The target was a bacterial rhodanese-related sulfurtransferase, or possibly one domain of it, and the binder was a nanobody.

The target sequence: MKTITRDELKRMNDMEHRDFVLINVLPKDAFNEQHIRTSINIPLESDDFIKKVELVAGDKERDIVVYCASTDCDASPKAAKKLEKAGFSNIYDYEGGTKDWFKQKSAA

The starting nanobody: QVQLVESGGGLVQPRGSLRLSCAASGFTYPPLYMSWYRQAPGKEREMVSTIDILGTEINYSDSVKGRFTISRDNAKNTVYLHMNSLKPEDTAVYYCNADQSGYRPWGQGTQVTVSS

This is the structural model for those sequences.
């Protein structure tokens, strides 16, 4: 299972025209309160989680980044492992989550 | 080379209806979000509506809620805006936008004019 840092994700998202899917795996209420713009919500607890991810990604070789709230949140590493077991070949976990993404907005 | 082409604009009477289309091409995969924005003369571009690839996250600005409906056809890579109960303040150039991983290509726009 691969990980991705905030700086790498920000570069992919803001500066490079890279094709990838960003998935927030938290419940809908948590997504509605705060999420990374450009991410799509597919909760890990959804009965059809794998089916929805495949539908959104279009195939199992596409680059996919999963995230949840923080390094203390285990939803995104669990989601990443579940997707890899289902045959997705390019899964990344953004371990820092929304807490990390939004804490550095004022850095110089 | 990605392209977004809007169509369906025109001159319409108040309380009339229009259906805008935006055809997306050059994408390997359907964009995760597609949106409509509009810009009236002398004003900033504002969001009108957005829809995700699953069709489950749909948002409208307060000014158009209940009057406009967004939909998309992923097989045709096309997003639609069905506009009902049009008002003179809806007069603007309407732009289609795709939002995919920080890359936000725009169309060239289609003019909507609601005459009084």
């Amino acid at each position: 299972m691969k990980t991705i840092t905030r700086d790498e994700l920000k570069r992919m998202n803001d500066m490079e025209h890279r094709d990838f899917v960003l998935i927030n795996v938290l419940p809908k209420d948590a997504f509605n309160e705060q999420h990374i713009r450009t991410s799509i919500n597919i909760p890990l607890e959804s009965d059809d989680f794998i089916k929805k991810v495949e539908l959104v990604a279009g195939d199992k070789e596409r680059d996919i980044v999963v995230y949840c709230a923080s390094t203390d949140c285990d939803a995104s590493p669990k989601a990443a492992k579940k997707l890899e077991k289902a045959g997705f070949s390019n899964i990344y976990d953004y371990e820092g989550g929304t807490k990390d993404w939004f804490k550095q907005k004022s850095a110089a | 080379q990605v392209q977004l082409v809007e169509s369906g604009g025109g001159l319409v009477q108040p309380r009339g209806s229009l259906r805008l289309s935006c055809a997306a091409s050059g994408f390997t995969y359907p964009p995760l979000y597609m949106s409509w924005y509009r810009q009236a003369p002398g004003k900033e571009r504002e969001m009108v509506s957005t829809i995700d690839i699953l069709g489950t996250e749909i948002n409208y600005s307060d000014s158009v809620k209940g009057r406009f409906t967004i939909s998309r056809d992923n097989a045709k890579n096309t997003v639609y805006l069905h506009m009902n109960s049009l008002k003179p303040e809806d007069t603007a150039v309407y732009y289609c936008n795709a939002d995919q991983s920080g890359y936000r290509p725009w169309g060239q726009g289609t003019q909507v004019t609601v005459s009084s």

The site on the target consisted largely of loops, spanning H17 to F20, R37 to I42, and G58, D59 and R62. Strands contributed V21 and L22, and helices added N13, K28, F31 and L55 to A57. Numbering runs sequentially along each chain rather than by an antibody scheme, and every swap was made in the nanobody. All the structures and binding outcomes here came from computation, and none was measured.

The first variant, R104Y in CDR3, was predicted to be neutral. The binder's arginine had rested against target R37, placing two positive charges together. Tyrosine removed that pairing but found no lasting contact, and the pose shifted, costing the salt bridges from binder E57 to target K28 and binder D99 to target R37. Any relief may have been offset by those losses. The starting design stayed in place.

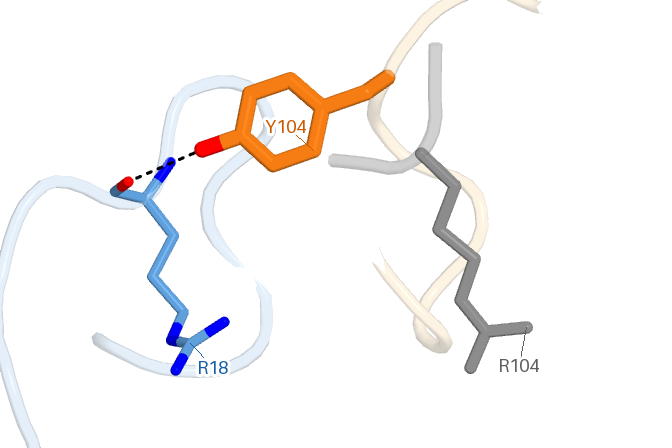
R104Y near target R18, with the old binder laid onto the new pose, the old side chain in gray, the new in orange and target residues in blue. Each close-up shows one of several predicted models, with close polar atoms joined by dashes; the text goes by what most predictions agree on, which may be fewer bonds.

L32Y, in CDR1, was predicted to impair binding. Leucine had packed against target V21, and with tyrosine the complex could not be modelled with confidence. A larger, polar-tipped ring may fit poorly against this hydrophobic spot. Leucine was kept.

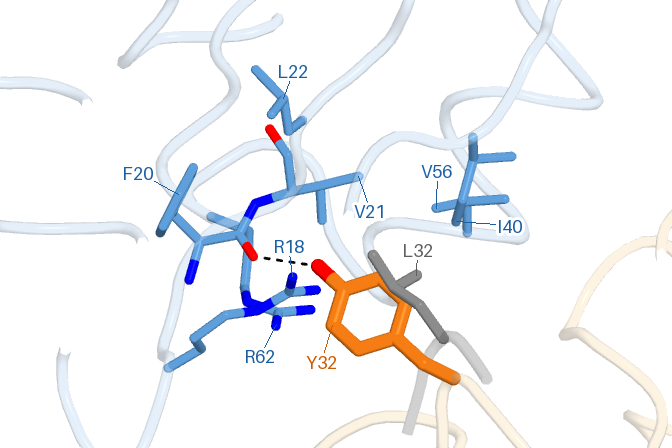
L32Y with target F20, V21, L22, I40 and V56.

Y29F, also in CDR1, gave a predicted loss. The tyrosine had lain against target D19, G58 and R62 and hydrogen-bonded to D59. Phenylalanine left the pose uncertain. Since it differs only in lacking the hydroxyl, the bond to D59 was probably an important anchor. Tyrosine stayed.

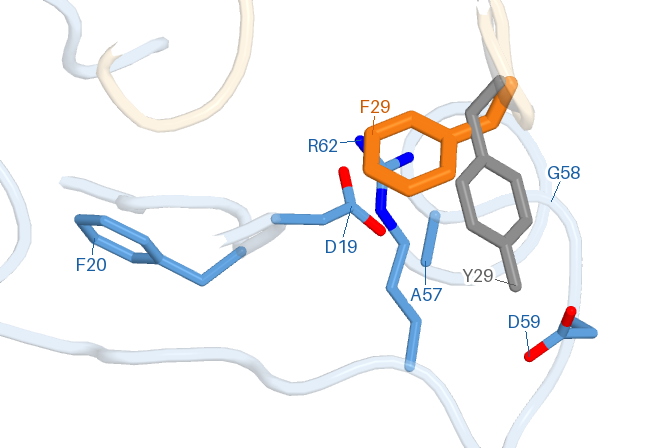
Y29F laid onto the earlier design's pose, with target D19, G58, D59 and R62.

S101G, in CDR3, was predicted to be beneficial. Serine had touched target F20 and hydrogen-bonded to its backbone, whereas glycine bonded through its own backbone to target R37. Binder Y33 and I53 gained packing on target I40, and binder D99 on target T38, although Y33's packing on target S39 and binder G102's bond to target N13 disappeared. The loop may have settled differently, favoring the contacts around I40. This became the best design so far.

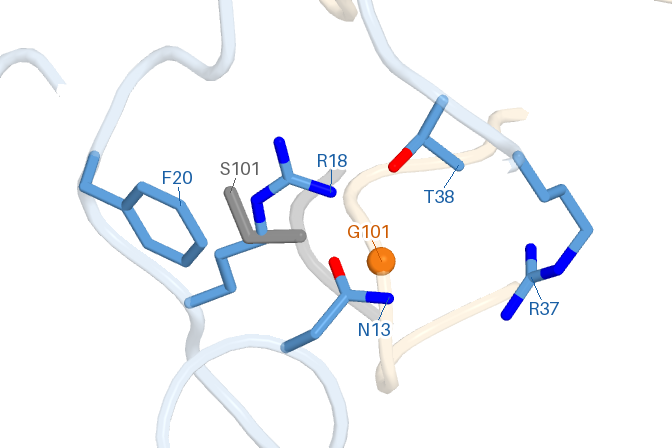
S101G with target N13, F20, R37 and T38.

On that background, R104N was predicted to be deleterious. Asparagine ended the like-charge pairing with target R37 but made no stable contact, and binder D99 no longer packed on target T38. As with tyrosine, removing the apparent repulsion brought no predicted benefit. The swap was dropped.

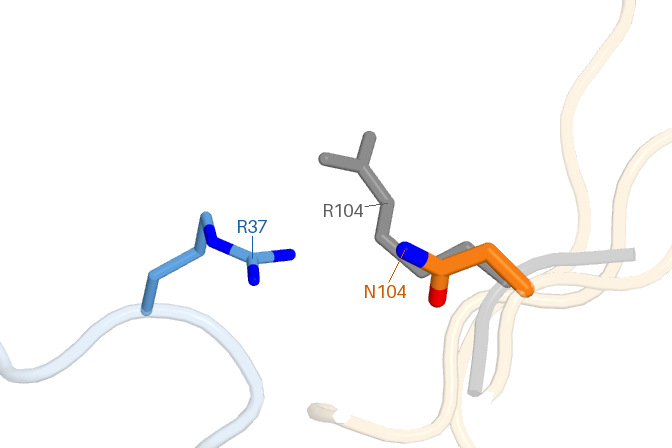
R104N beside target R37.

Y29I and Y103N together produced a large predicted loss. Binder Y29 had packed on target D19 and R62 and bonded to D59, while binder Y103 had packed on target E16. With both rings gone, no reliable pose emerged. Isoleucine cannot supply the bond to D59, but the blame could not be divided between the swaps, and neither was kept.

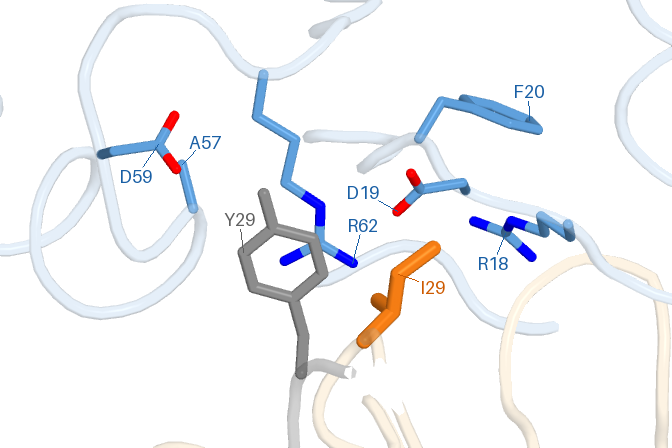
Y29I laid onto the earlier design's pose, with target D19, D59 and R62.

The pair G101R and R104K was predicted to improve binding. Binder position 101 traded its backbone bond to target R37 for packing against target H17, and the lysine at 104 had no regular partner where arginine had been close to R37. Binder D99 lost its contacts with target R37 and T38, and binder Q100 its backbone bond to target R18. With so much lost, the contacts did not readily explain the gain, and neither swap could be credited alone. Both entered the best design so far.

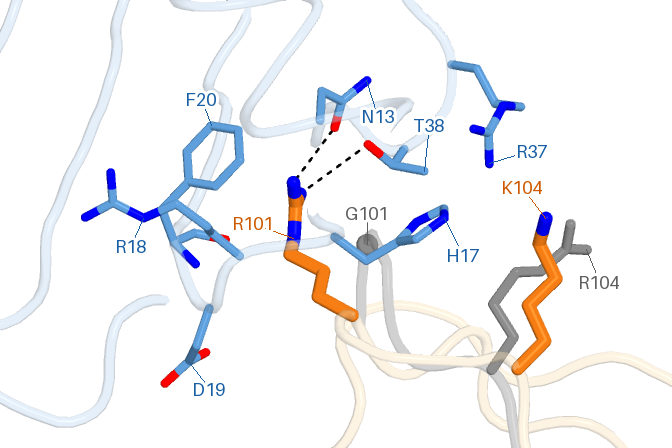
G101R and R104K, with the old binder laid onto the new pose, among target N13, H17, F20, R37 and T38.

Next door, G102R was predicted to be damaging. Glycine had made no consistent contact, while arginine reached target E16 and H17 and hydrogen-bonded to the E16 backbone. Meanwhile, binder Y33 lost its packing on target T38 and I40. In this setting, the new contacts may have come at the expense of more useful ones. The variant was set aside.

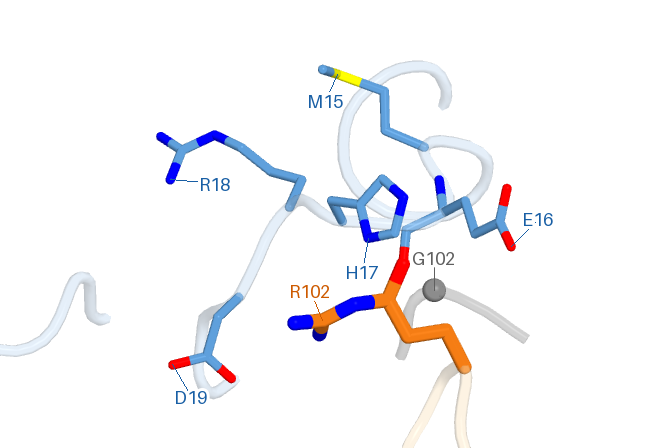
G102R with target E16 and H17.

Q100N was predicted to be tolerated. Neither glutamine nor the shorter asparagine held a steady contact with the target, which was consistent with the lack of change. The best design so far kept its glutamine.

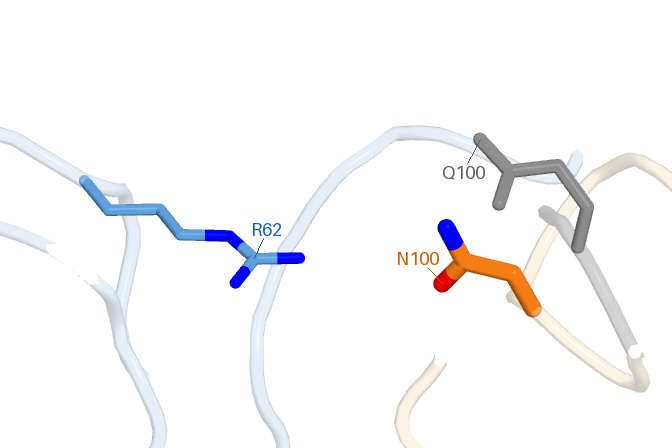
Q100N near target R62.

Y29R with D99E was predicted to be severely damaging. Binder Y29 had packed on target G58, D59 and R62 and bonded to D59, while binder D99 had no regular partner at this stage. The variant had no trustworthy pose. Arginine could in principle pair with D59, but it lacks tyrosine's ring and would bring positive charge near R62. That may have contributed, though D99E was not tested separately. Both were discarded.

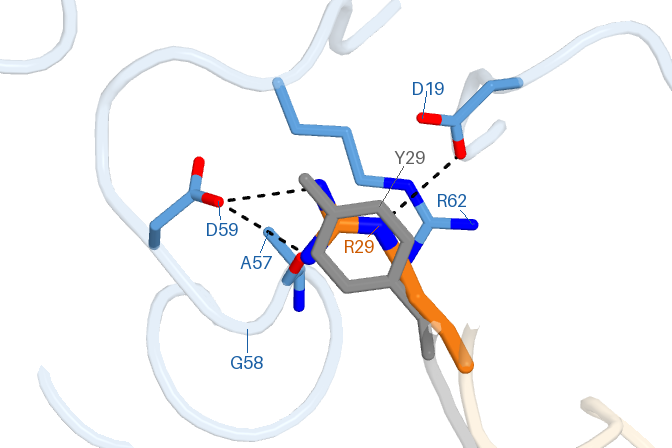
Y29R with target G58, D59 and R62.

In CDR2, E57T gave a predicted gain. Glutamate had packed on target F31, its original salt bridge to target K28 no longer evident, and threonine packed on the same ring. The contacts therefore did not explain the result, although a small, uncharged side chain may be more comfortable beside an aromatic surface. T57 joined the best design so far.

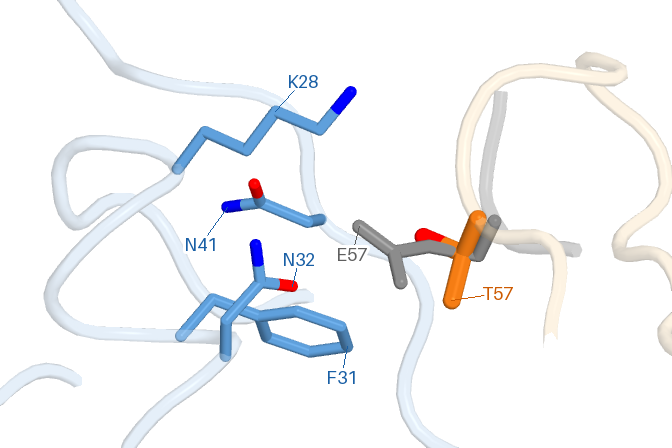
E57T with target K28, F31 and N41.

Three swaps at once, P30R, Q100N and G102R, were predicted to be advantageous. Binder position 30 had no persistent contact before or after. N100 formed a hydrogen bond to target R62 that glutamine had lacked, and R102 grazed target H17 and D19, where glycine had only brushed H17. Individually, on an earlier background, Q100N had been predicted to be neutral and G102R damaging. The gain could thus reflect P30R, the combination, or the presence of T57. All three were carried forward.

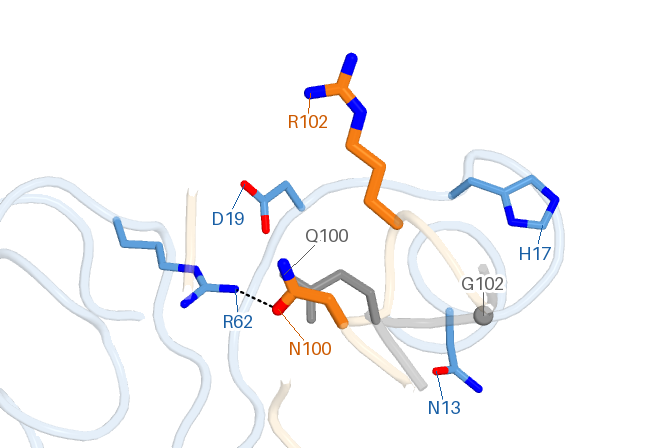
Q100N and G102R with target H17, D19 and R62.

I53W, in CDR2, was predicted to impair binding greatly. Isoleucine had packed on both target I40 and V56, but tryptophan kept only V56, and the pose moved. Binder R30 gained a bond to the backbone of target L55, while binder Y29 lost its hold on target D59 and binder Y33 its packing on target T38. The bulky ring probably displaced the nanobody from a snug fit. Isoleucine remained.

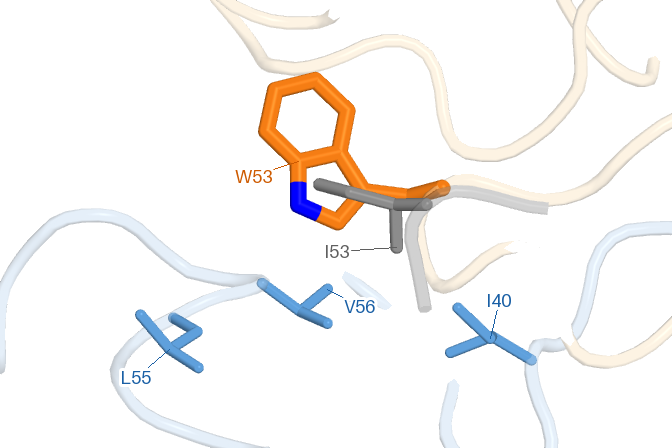
I53W with target I40, L55 and V56.

L32N combined with Y33H was predicted to be deleterious. Asparagine kept leucine's contact with target I40 but lost target V21. Histidine still packed on target T38 and I40, but lacked tyrosine's hydrogen bond to the backbone of target S39. Binder I53 also came away from I40. Weaker hydrophobic packing and the missing bond were both plausible causes, and the pair was not adopted.

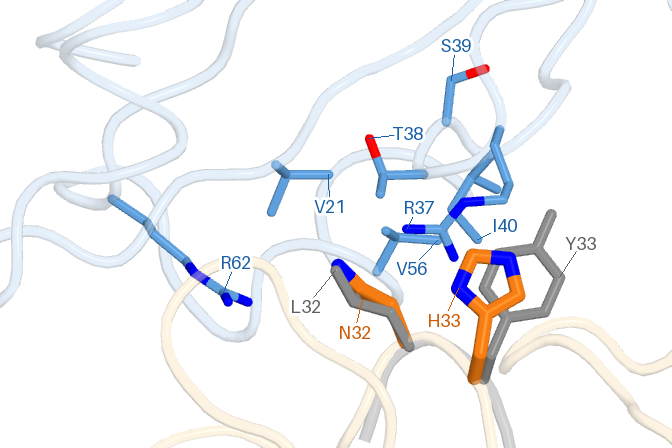
L32N and Y33H with target V21, T38, S39 and I40.

T56W, in CDR2, was predicted to be neutral. Tryptophan preserved threonine's backbone hydrogen bond to target K28, added packing on target K28 and N41, and hydrogen-bonded to N41. There was evidently room for a large ring in the model, but the extra contacts brought no predicted advantage. Threonine was retained.

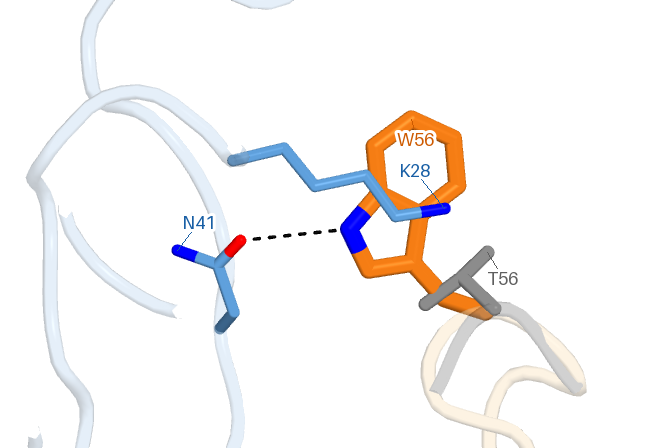
T56W with target K28 and N41.

The combination Y29F, Y33E and I53D brought a large predicted loss. It removed the hydroxyl of binder Y29, which had bonded to target D59, and put acids where binder Y33 had engaged target T38, S39 and I40 and binder I53 had packed on target I40 and V56. No dependable pose was found. Burying charges against hydrophobic side chains was likely costly, and Y29F had already been unfavorable alone. None was carried forward.

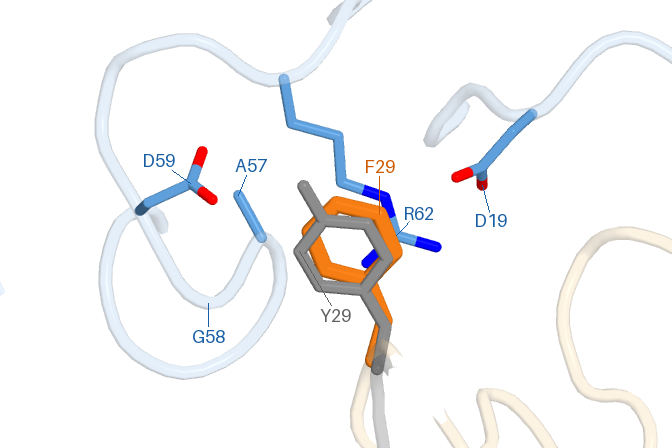
Y29F laid onto the earlier design's pose, with target D19, G58, D59 and R62.

R102H was predicted to be tolerated. Arginine had only skimmed target H17 and D19, whereas histidine packed on H17, R18 and D19, and binder R101 picked up a contact with target L22. Closer contact with this loop again failed to yield a predicted gain, so arginine stayed.

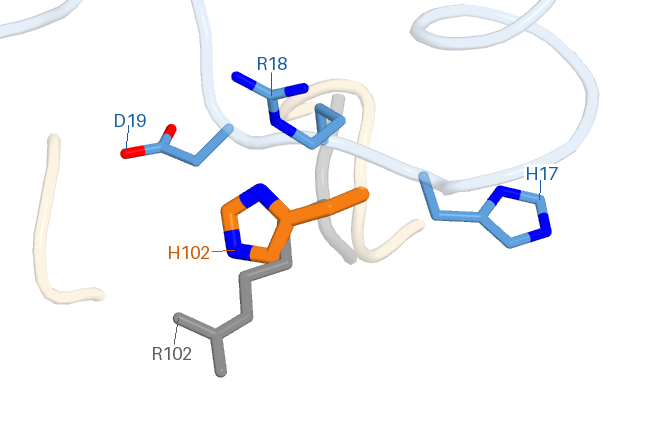
R102H with target H17, R18 and D19.

The best design overall was the one reached with P30R, Q100N and G102R. Relative to the start, it carried P30R, E57T, Q100N, S101R (by way of glycine), G102R and R104K. It was predicted to bind far better than the starting nanobody, and its interface was modelled with confidence.

Its sequence: QVQLVESGGGLVQPRGSLRLSCAASGFTYRPLYMSWYRQAPGKEREMVSTIDILGTTINYSDSVKGRFTISRDNAKNTVYLHMNSLKPEDTAVYYCNADNRRYKPWGQGTQVTVSS

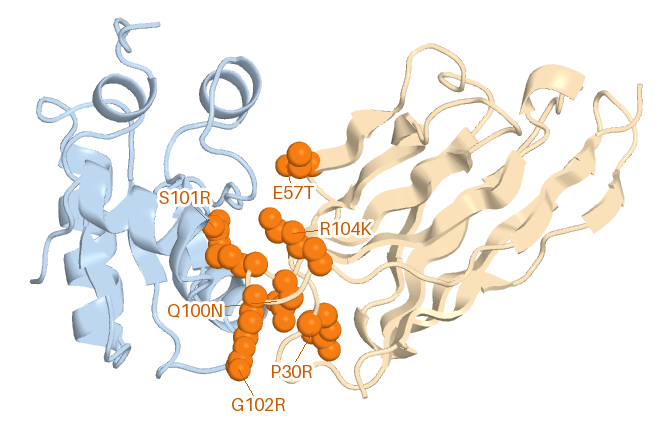
The whole final complex, with the target in pale blue, the binder in pale orange and the side chains that differ from the start as orange spheres.

So what did this target want from a binder? The predictions favored a tyrosine at binder position 29, with its ring against target D19, G58 and R62 and a hydrogen bond to D59. They favored medium-sized aliphatic side chains, binder L32, I53 and L54, over the hydrophobic patch of target V21, I40, I42 and V56, although L54 was never varied. Beside these, binder Y33 packed on target T38 and I40 and bonded to the S39 backbone. Threonine was preferred to glutamate at binder position 57, against target F31.

CDR3 accepted more change, and the effects depended on context. In the final model, binder D99 formed a salt bridge with target R37, binder N100 bonded to target R62, and binder R101 bonded to target N13, T38 and the F20 backbone. Binder K104 sat near target R37 despite their like charges, and uncharged replacements at that position had not helped.

The predictions argued against replacing binder Y29, against large aromatic rings at 32 or 53, and, from combined swaps only, against polar or acidic substitutes at 32, 33 and 53. Extra contacts at 56 or 102 were not enough for a predicted gain, and they accompanied a loss when the packing around target I40 gave way.